The target is the bacterial cation tolerance protein CutA.

Target sequence: MPHTDAVVVMTTVASPDEGATLVRALLERRLIACGTLLPGSRSLYRWEGRIADEQETVILMKTRSAVLHALERAFAELHPYKVPELLALEVQWGLEKYVNWINDETSMALLS

Starting nanobody, numbered sequentially along its chain: QVQLVETGGGLVQAGGSLRLSCVASGGTFDLIVAGWFRQAPGKERDFVAGIVLYTGTTYYQDSVKGRFTISRDNAKNTVYLQMNSLKPEDTAVYYCKAVVNDPDDPPTYEAVWGRGTLVTVSS

Co-folded model of the target and the binder:
């Protein structure tokens, strides 16, 4: 049975280059197993009485519930936005070898 | 409340061997990851070795690679550190650290330290 504490974490940044910088730093700290950058996104939201329409890069990261507190602290240090999108989505099921890889890549962060 | 107890420290001559044990107990829990750290007098606590309990994957500080082996016995909630070819610079208090999952719904995670066991390597 695969271990089920895996999560997909969503965030956004202004550009692919900012996203790559963030993902690389999180990988070096072993807070995520990988990050996928989805450039060319448009974010529409209400801001100060109008609808903003901004180009952003969505980042999907694979990690585990056990590191989320440490990930939050790292976001406060590293993410370019003051209040970043930081949403964890539970993984209901994952391929055992893939989930094991997520666990292996993120376990040393738990010992830090 | 999960507790970690280290045993196996002591005095040994350079070139000798010791085996440390770390037993986790206290309630219902799963060990997620565990490791050994050491603190020499006047120095900060340094990582020595770690193990992922589910997969058995191991990690070592470069200075102990090839000399130390971390292992586990999941049935006993025990982690071991086999220390061979000991050197005077290995002298330190060795601490066990583990992250445990309380499997209640929702699950919670807690990092726990042992009290340490002294290893002294004489020349």
């Amino acid at each position: 049975m695969p271990h089920t504490d895996a999560v997909v974490v969503m965030t956004t940044v202004a550009s692919p280059d900012e996203g790559a910088t963030l993902v690389r730093a999180l990988l070096e700290r072993r807070l995520i197993a990988c990050g996928t950058l989805l450039p060319g996104s448009r974010s529409l939201y209400r801001w100060e009485g109008r609808i903003a329409d901004e180009q952003e890069t969505v980042i999907l990261m694979k990690t585990r519930s056990a590191v989320l507190h440490a990930l939050e602290r790292a976001f406060a240090e590293l993410h370019p936005y003051k209040v970043p999108e930081l949403l964890a989505l539970e993984v209901q099921w994952g391929l055992e070898k893939y989930v094991n890889w997520i666990n292996d890549e993120t376990s040393m962060a738990l010992l830090s | 409340q999960v507790q970690l107890v280290e045993t196996g420290g002591g005095l040994v001559q350079a070139g000798g061997s010791l085996r440390l044990s770390c037993v986790a107990s206290g309630g219902t829990f799963d060990l997620i990851v565990a490791g050994w750290f050491r603190q020499a007098p006047g120095k900060e606590r340094d990582f020595v070795a770690g193990i992922v309990l589910y997969t058995g994957t191991t990690y070592y500080q470069d200075s102990v690679k090839g000399r130390f082996t971390i292992s586990r016995d999941n049935a006993k909630n025990t982690v071991y550190l086999q220390m061979n070819s000991l050197k005077p610079e290995d002298t330190a208090v060795y601490y066990c650290k583990a992250v445990v999952n309380d499997p209640d719904d929702p699950p919670t995670y807690e990092a726990v330290w042992g009290r340490g066991t002294l290893v002294t390597v004489s020349s």

Every structure and every effect on binding described here is a computed prediction, not a measurement.

## Arginine at position 35

After G35R, how well does the nanobody bind? Far less well, the prediction says. Its Gly35, in CDR1, only grazes the target's Leu111, and with arginine there no reliable binding arrangement emerges. Glycine has no side chain, so a long, charged one may simply lack room. The starting design remains the current lead.

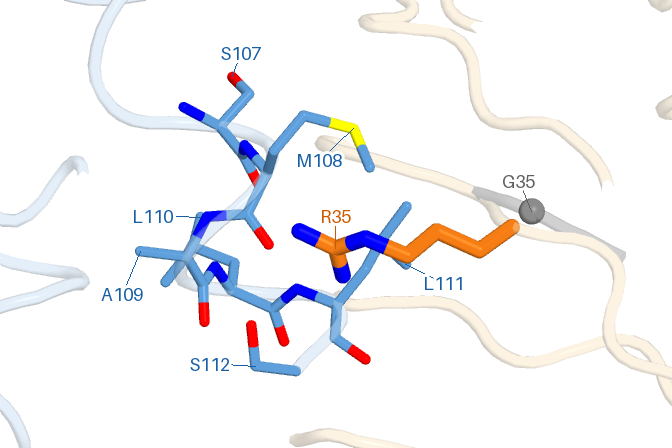
G35R laid onto the earlier design's pose, with the old residue in gray, the new side chain in orange and target residues Ser107 to Ser112 in blue. In every panel, a dashed line is a polar contact in that particular model; the text goes by what most predictions agree on, which may be fewer bonds.

## Threonine at position 35

Does the G35T variant hold CutA more tightly? Seemingly not; its predicted grip loosens sharply, and again the binder cannot be placed with confidence. Threonine is modest in size and uncharged, so the two results together suggest that space beside the target's Leu111 is the limit.

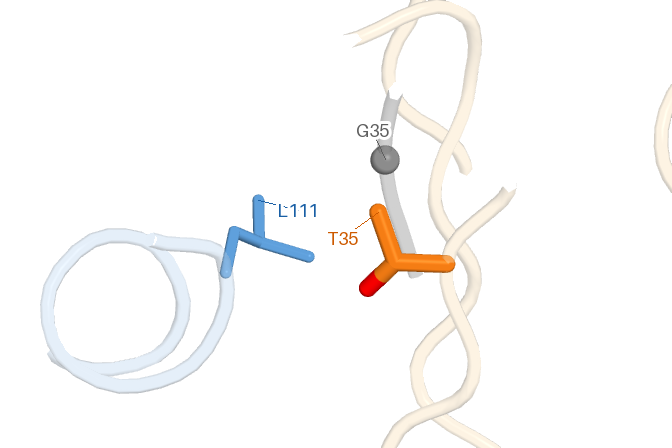
G35T beside the target's Leu111.

## Positions 28 and 103

How would binding shift with T28S/P103L? It is predicted to stay about where it is. Neither the binder's Thr28 in CDR1 nor its Pro103 in CDR3 keeps in contact with CutA, and neither do their replacements.

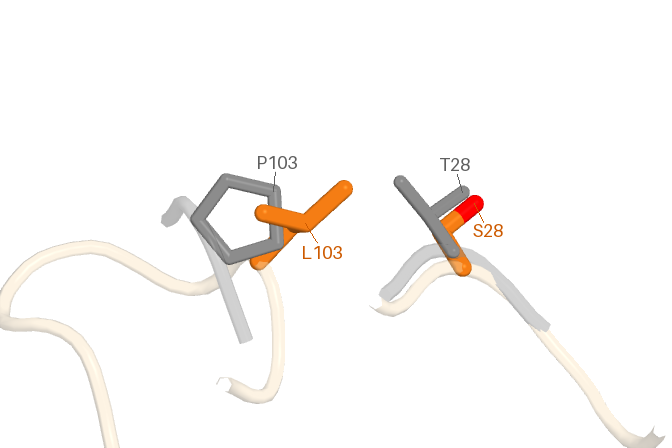
T28S/P103L, with no target residue near enough to draw.

## Glycine and isoleucine in CDR2

Would T57G/Y59I bind better or worse than the current lead? Neither; the predictions are about level. The binder's Thr57 hydrogen-bonds to the target's Asp104, and its Tyr59 to that residue's backbone. Both bonds disappear, though Ile59 still rests against the target's Met108.

Elsewhere, some packing is lost, while the binder's Val52 settles against the target's Ser107. The hydrogen bonds may be dispensable, or the repacking may offset their loss.

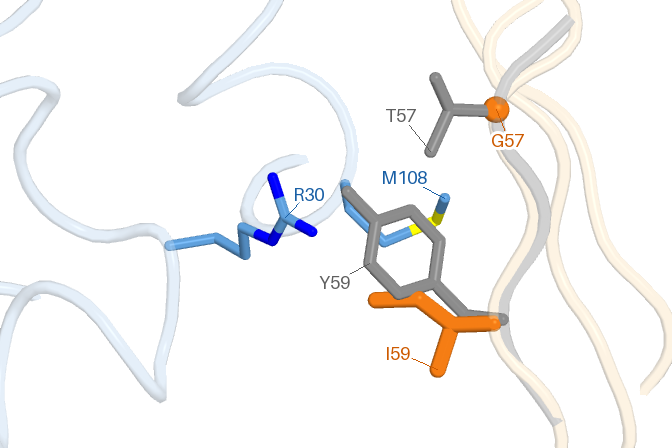
T57G/Y59I near the target's Arg30 and Met108, with the old binder laid onto the new pose.

## Asparagine and lysine in CDR2

What does T55N/T57K do to binding? It leaves predicted binding much as it is. The binder's Asn55 preserves Thr55's hydrogen bond to the target's Asp104, but not its packing there or against the target's Asn100. Lys57 gives up threonine's hold on Asp104 and finds no lasting partner. Placing a positive charge near an acid does not guarantee a salt bridge.

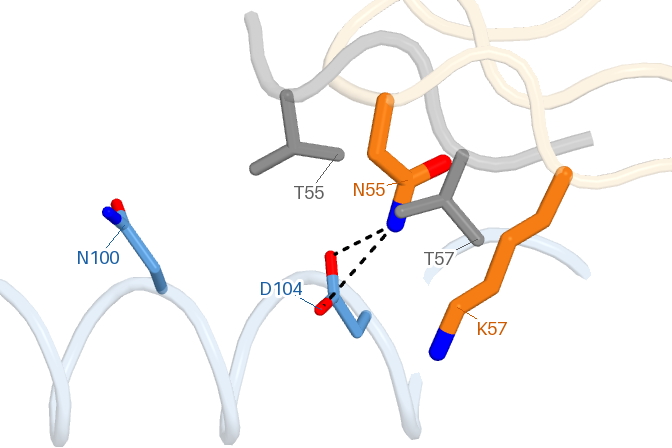
T55N/T57K with the target's Asn100 and Asp104.

## Positions 32 and 97

How well does the nanobody bind after I32Q/K97F? It is expected to bind far less well, with no dependable pose. In the current lead, Lys97 lies against the target's Leu111 and hydrogen-bonds to the backbone of Leu111 and Ser112, something a phenylalanine side chain cannot do.

Losing that hold on CutA's tail is a plausible cause. However, the binder's Ile32, which brushes the target's Arg64 and Leu110, changes too, so neither mutation can be singled out.

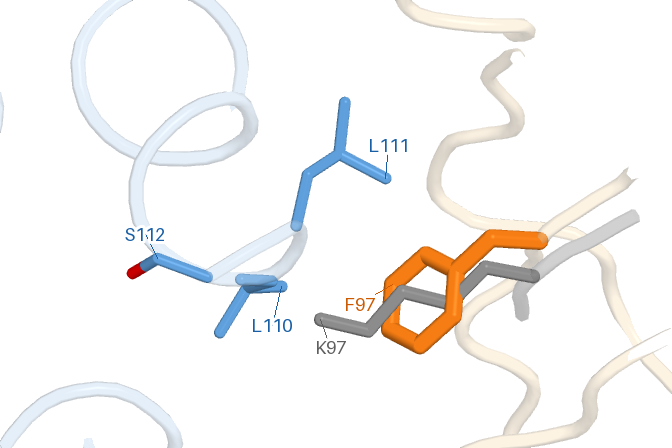
K97F beside the target's Leu110, Leu111 and Ser112.

## Positions 57 and 109

Does T57R/Y109L hold the target more tightly? Yes, according to the prediction, and it becomes the current lead. Where the binder's Thr57 offered a hydrogen bond, Arg57 forms salt bridges with the target's Asp104 and Glu105. Its long reach and broad charged tip seem to suit this acidic stretch of helix, despite the target's positive Arg30 nearby.

In CDR3, Leu109 gives up tyrosine's hydrogen bond to the target's Asp5 and makes nonpolar contact with the target's Ala66 and Leu110. Either mutation, or both, could supply the gain.

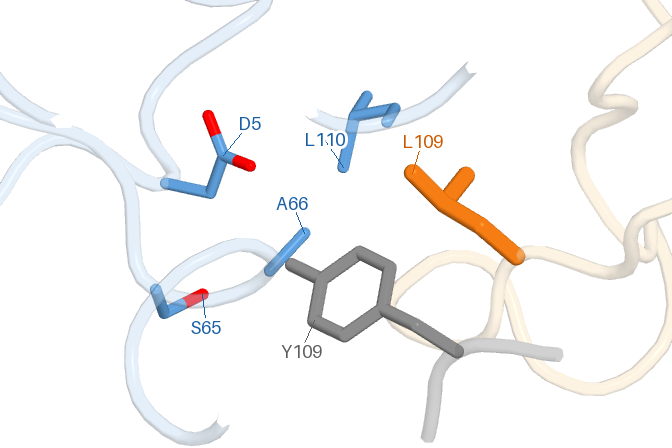
Y109L among the target's Asp5, Ser65, Ala66 and Leu110.

## Tryptophan at position 53

How would binding shift if the current lead took on L53W? No real shift is predicted. Although the binder's Leu53 belongs to CDR2, neither it nor the larger tryptophan steadily touches CutA, so the added surface appears to go unused.

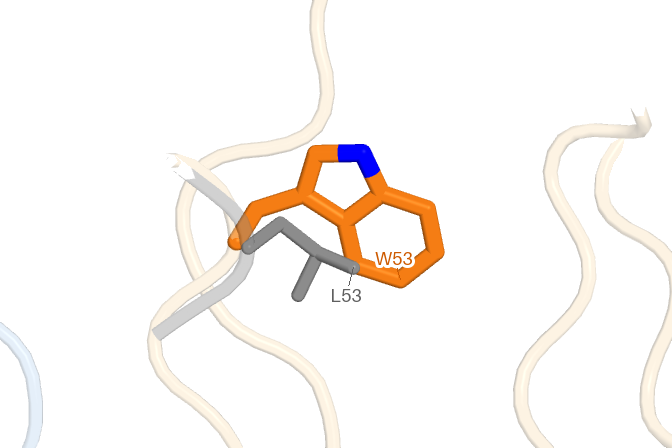
L53W, with no target residue close enough to show.

## Positions 32 and 54

Would I32R/Y54I bind better or worse than the current lead? Far worse, as modelled. The binder's Ile32 skims the target's Arg64, Ser107 and Leu110, while its Tyr54 lightly meets the target's Glu96 and Asn100. Neither replacement keeps a steady contact, and the binder's Val52 and Leu109 lose packing too. Such light contacts do not readily explain so large a drop.

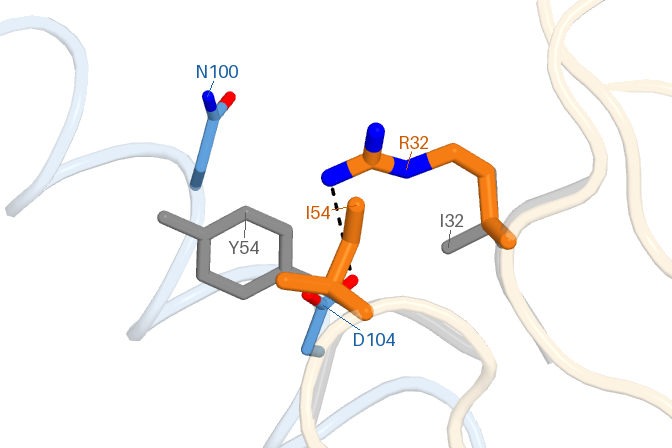
I32R/Y54I with the target's Asn100 and Asp104, the old binder laid onto the new pose.

## Asparagine at position 105

How does D105N change binding? Computed binding is essentially unchanged. The mutation removes a negative charge from the binder's CDR3, at a spot where neither aspartate nor asparagine has a steady partner on CutA.

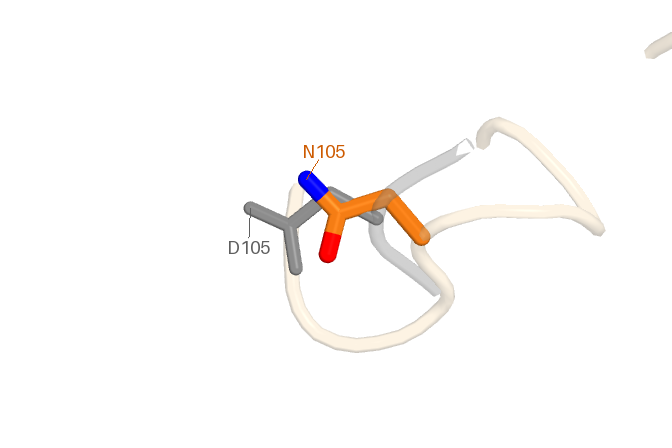
D105N, with no target residue within drawing range.

## Positions 52 and 57

After V52M/R57G, how well does the nanobody bind? Less well than before, by prediction. Its Met52 keeps valine's contact with the target's Ser107 and also reaches Asp104, but Gly57 loses the salt bridges to the target's Asp104 and Glu105. This fits a useful role for the binder's Arg57, although methionine could carry a cost of its own.

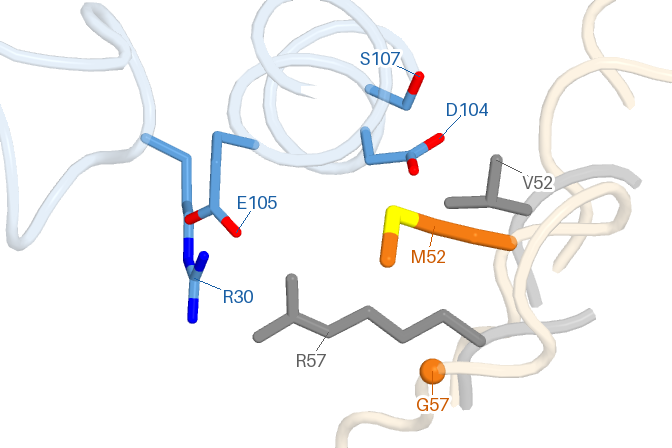
V52M/R57G with the target's Arg30, Asp104, Glu105 and Ser107.

## Valine at position 110

Does the E110V variant grip CutA more tightly? Seemingly not; its modelled grip stays similar. The binder's Glu110, in CDR3, makes no lasting contact with the target, and exchanging it for a nonpolar valine creates none.

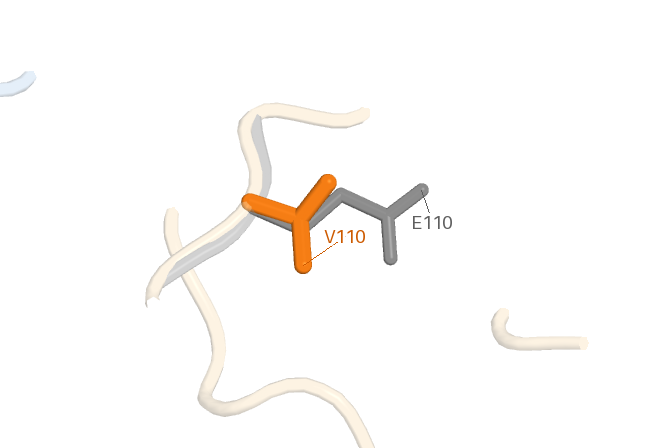
E110V, with no target residue near enough to appear.

## Methionine at position 109

How would binding respond to L109M? It is expected to hold steady. The binder's Met109 lies against the target's Ala66 and Leu110, just as leucine does, suggesting that this nonpolar patch accepts either side chain. The current lead keeps leucine.

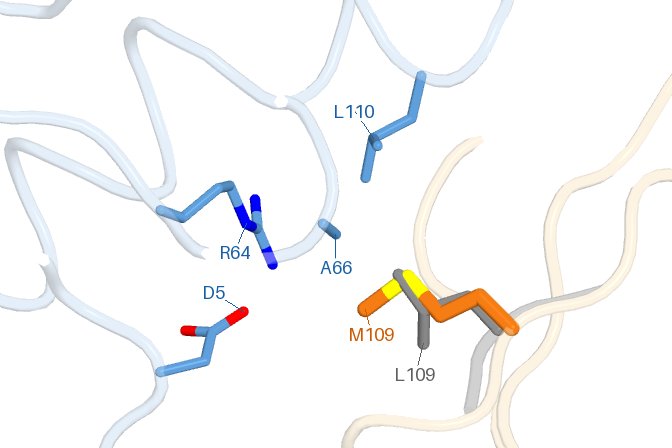
L109M among the target's Asp5, Arg64, Ala66 and Leu110.

## Serine at position 59

Would Y59S bind better or worse than the current lead? Better, in the prediction, so the mutation is carried forward. The binder's Tyr59 leans on the target's Arg30 and Met108, whereas serine keeps only Met108.

Its neighbours adjust. The binder's Arg57 gains a hydrogen bond to the backbone of the target's Asp104, and its Val33 now meets the target's Met108 and Leu110, though its Phe47 and Leu109 lose some packing. Removing the ring may let the binder seat more comfortably on the helix.

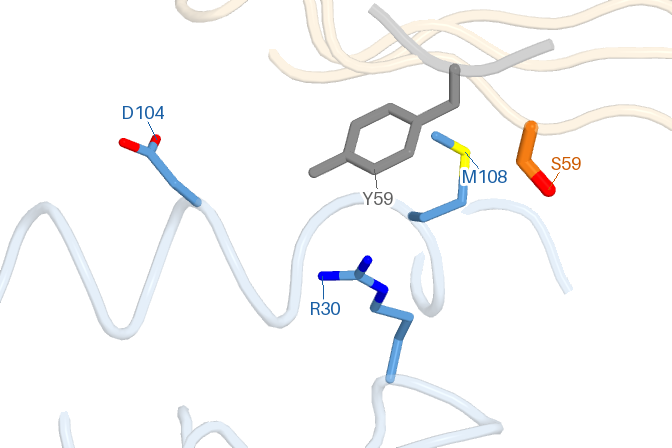
Y59S with the target's Arg30, Asp104 and Met108.

## Positions 54 and 55

What does Y54R/T55I do to binding? It greatly boosts predicted binding, and this variant becomes the current lead. The binder's Tyr54 only grazes the target's Asp104, but Arg54 forms a salt bridge with it and rests against the target's Asn100. Ile55 maintains threonine's packing against Asp104. The new charge pair is an appealing explanation, but its effect cannot be separated from isoleucine's.

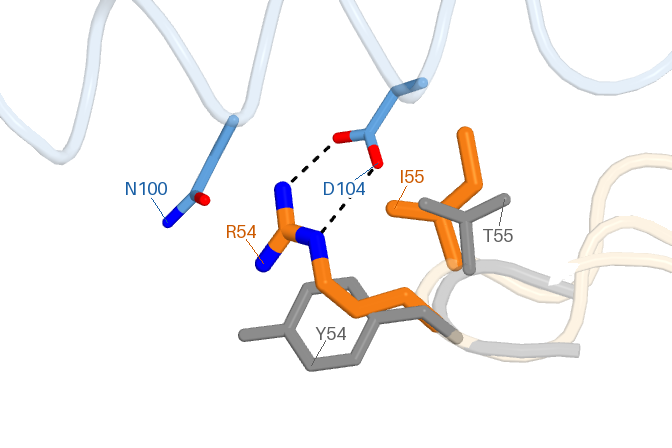
Y54R/T55I beside the target's Asn100 and Asp104.

## Phenylalanine at positions 54 and 109

How well does the nanobody bind with R54F/L109F? Its computed binding is far weaker. Phe54 loses arginine's contacts with the target's Asn100 and Asp104, including the salt bridge, while the binder's Phe109 touches the target's Asp5 and Ala66 instead of Leu110. An uncharged ring is probably a poor substitute for arginine beside an acid, though the CDR3 change may also hurt.

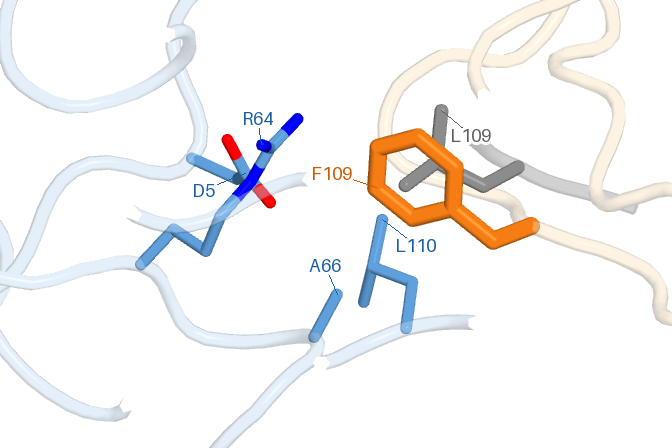
L109F among the target's Asp5, Arg64, Ala66 and Leu110.

## Histidine at positions 32 and 107

Does I32H/P107H hold on more tightly? Seemingly not; its predicted grip loosens. Yet the binder's His32 gains a hydrogen bond to the target's Arg64. Its His107 keeps proline's contact with the target's Asp5, meets His3 and hydrogen-bonds to the backbone of Thr4.

These added contacts do not explain the decline. Losing proline's rigidity, or stripping water from polar side chains, might cost more than the new bonds return.

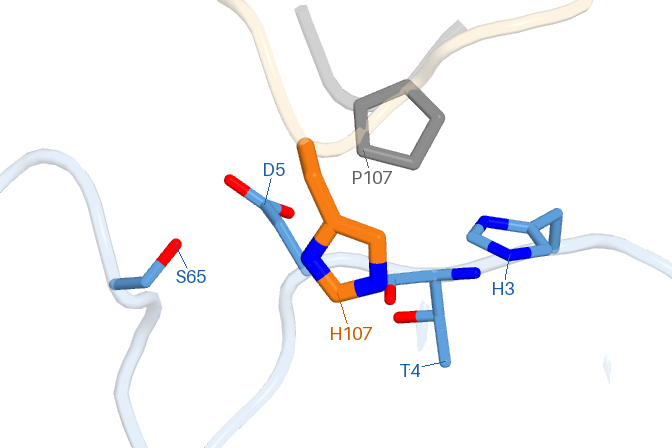
P107H with the target's His3, Thr4, Asp5 and Ser65.

## What CutA wants from a binder

The best design overall carries Y54R/T55I/T57R/Y59S/Y109L and is predicted to bind far better than the starting nanobody, with a confidently modelled interface.

Final sequence: QVQLVETGGGLVQAGGSLRLSCVASGGTFDLIVAGWFRQAPGKERDFVAGIVLRIGRTSYQDSVKGRFTISRDNAKNTVYLQMNSLKPEDTAVYYCKAVVNDPDDPPTLEAVWGRGTLVTVSS

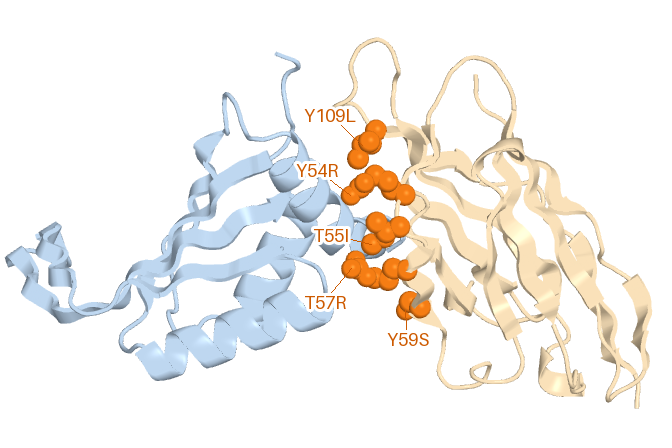
The final complex, with CutA in pale blue, the binder in pale orange and the side chains that differ from the start as orange spheres.

The predictions favor a positively charged CDR2 facing CutA's acidic helix, with the binder's Arg54 paired to the target's Asp104 and its Arg57 to Glu105. Alongside them, isoleucine fits at 55 and a small serine is preferred to tyrosine at 59. Of the retained mutations, only Y59S shows its benefit in isolation.

The predictions also favor nonpolar cover for the target's Ser107, Met108, Leu110 and Leu111, supplied by the binder's Val33, Phe37, Val52, Val99 and Leu109, with methionine an equal option at 109. The binder's Lys97 holds the backbone of the target's tail, and its Pro107 rests on the target's Asp5.

They argue against adding a side chain at the binder's Gly35. Less directly, since the evidence comes from paired mutations, they also discourage replacing its Ile32 with a polar residue, giving up Pro107, or removing the positive charges at 54, 57 and 97. Changes at binder positions without steady target contact, namely 28, 53, 103, 105 and 110, make little predicted difference.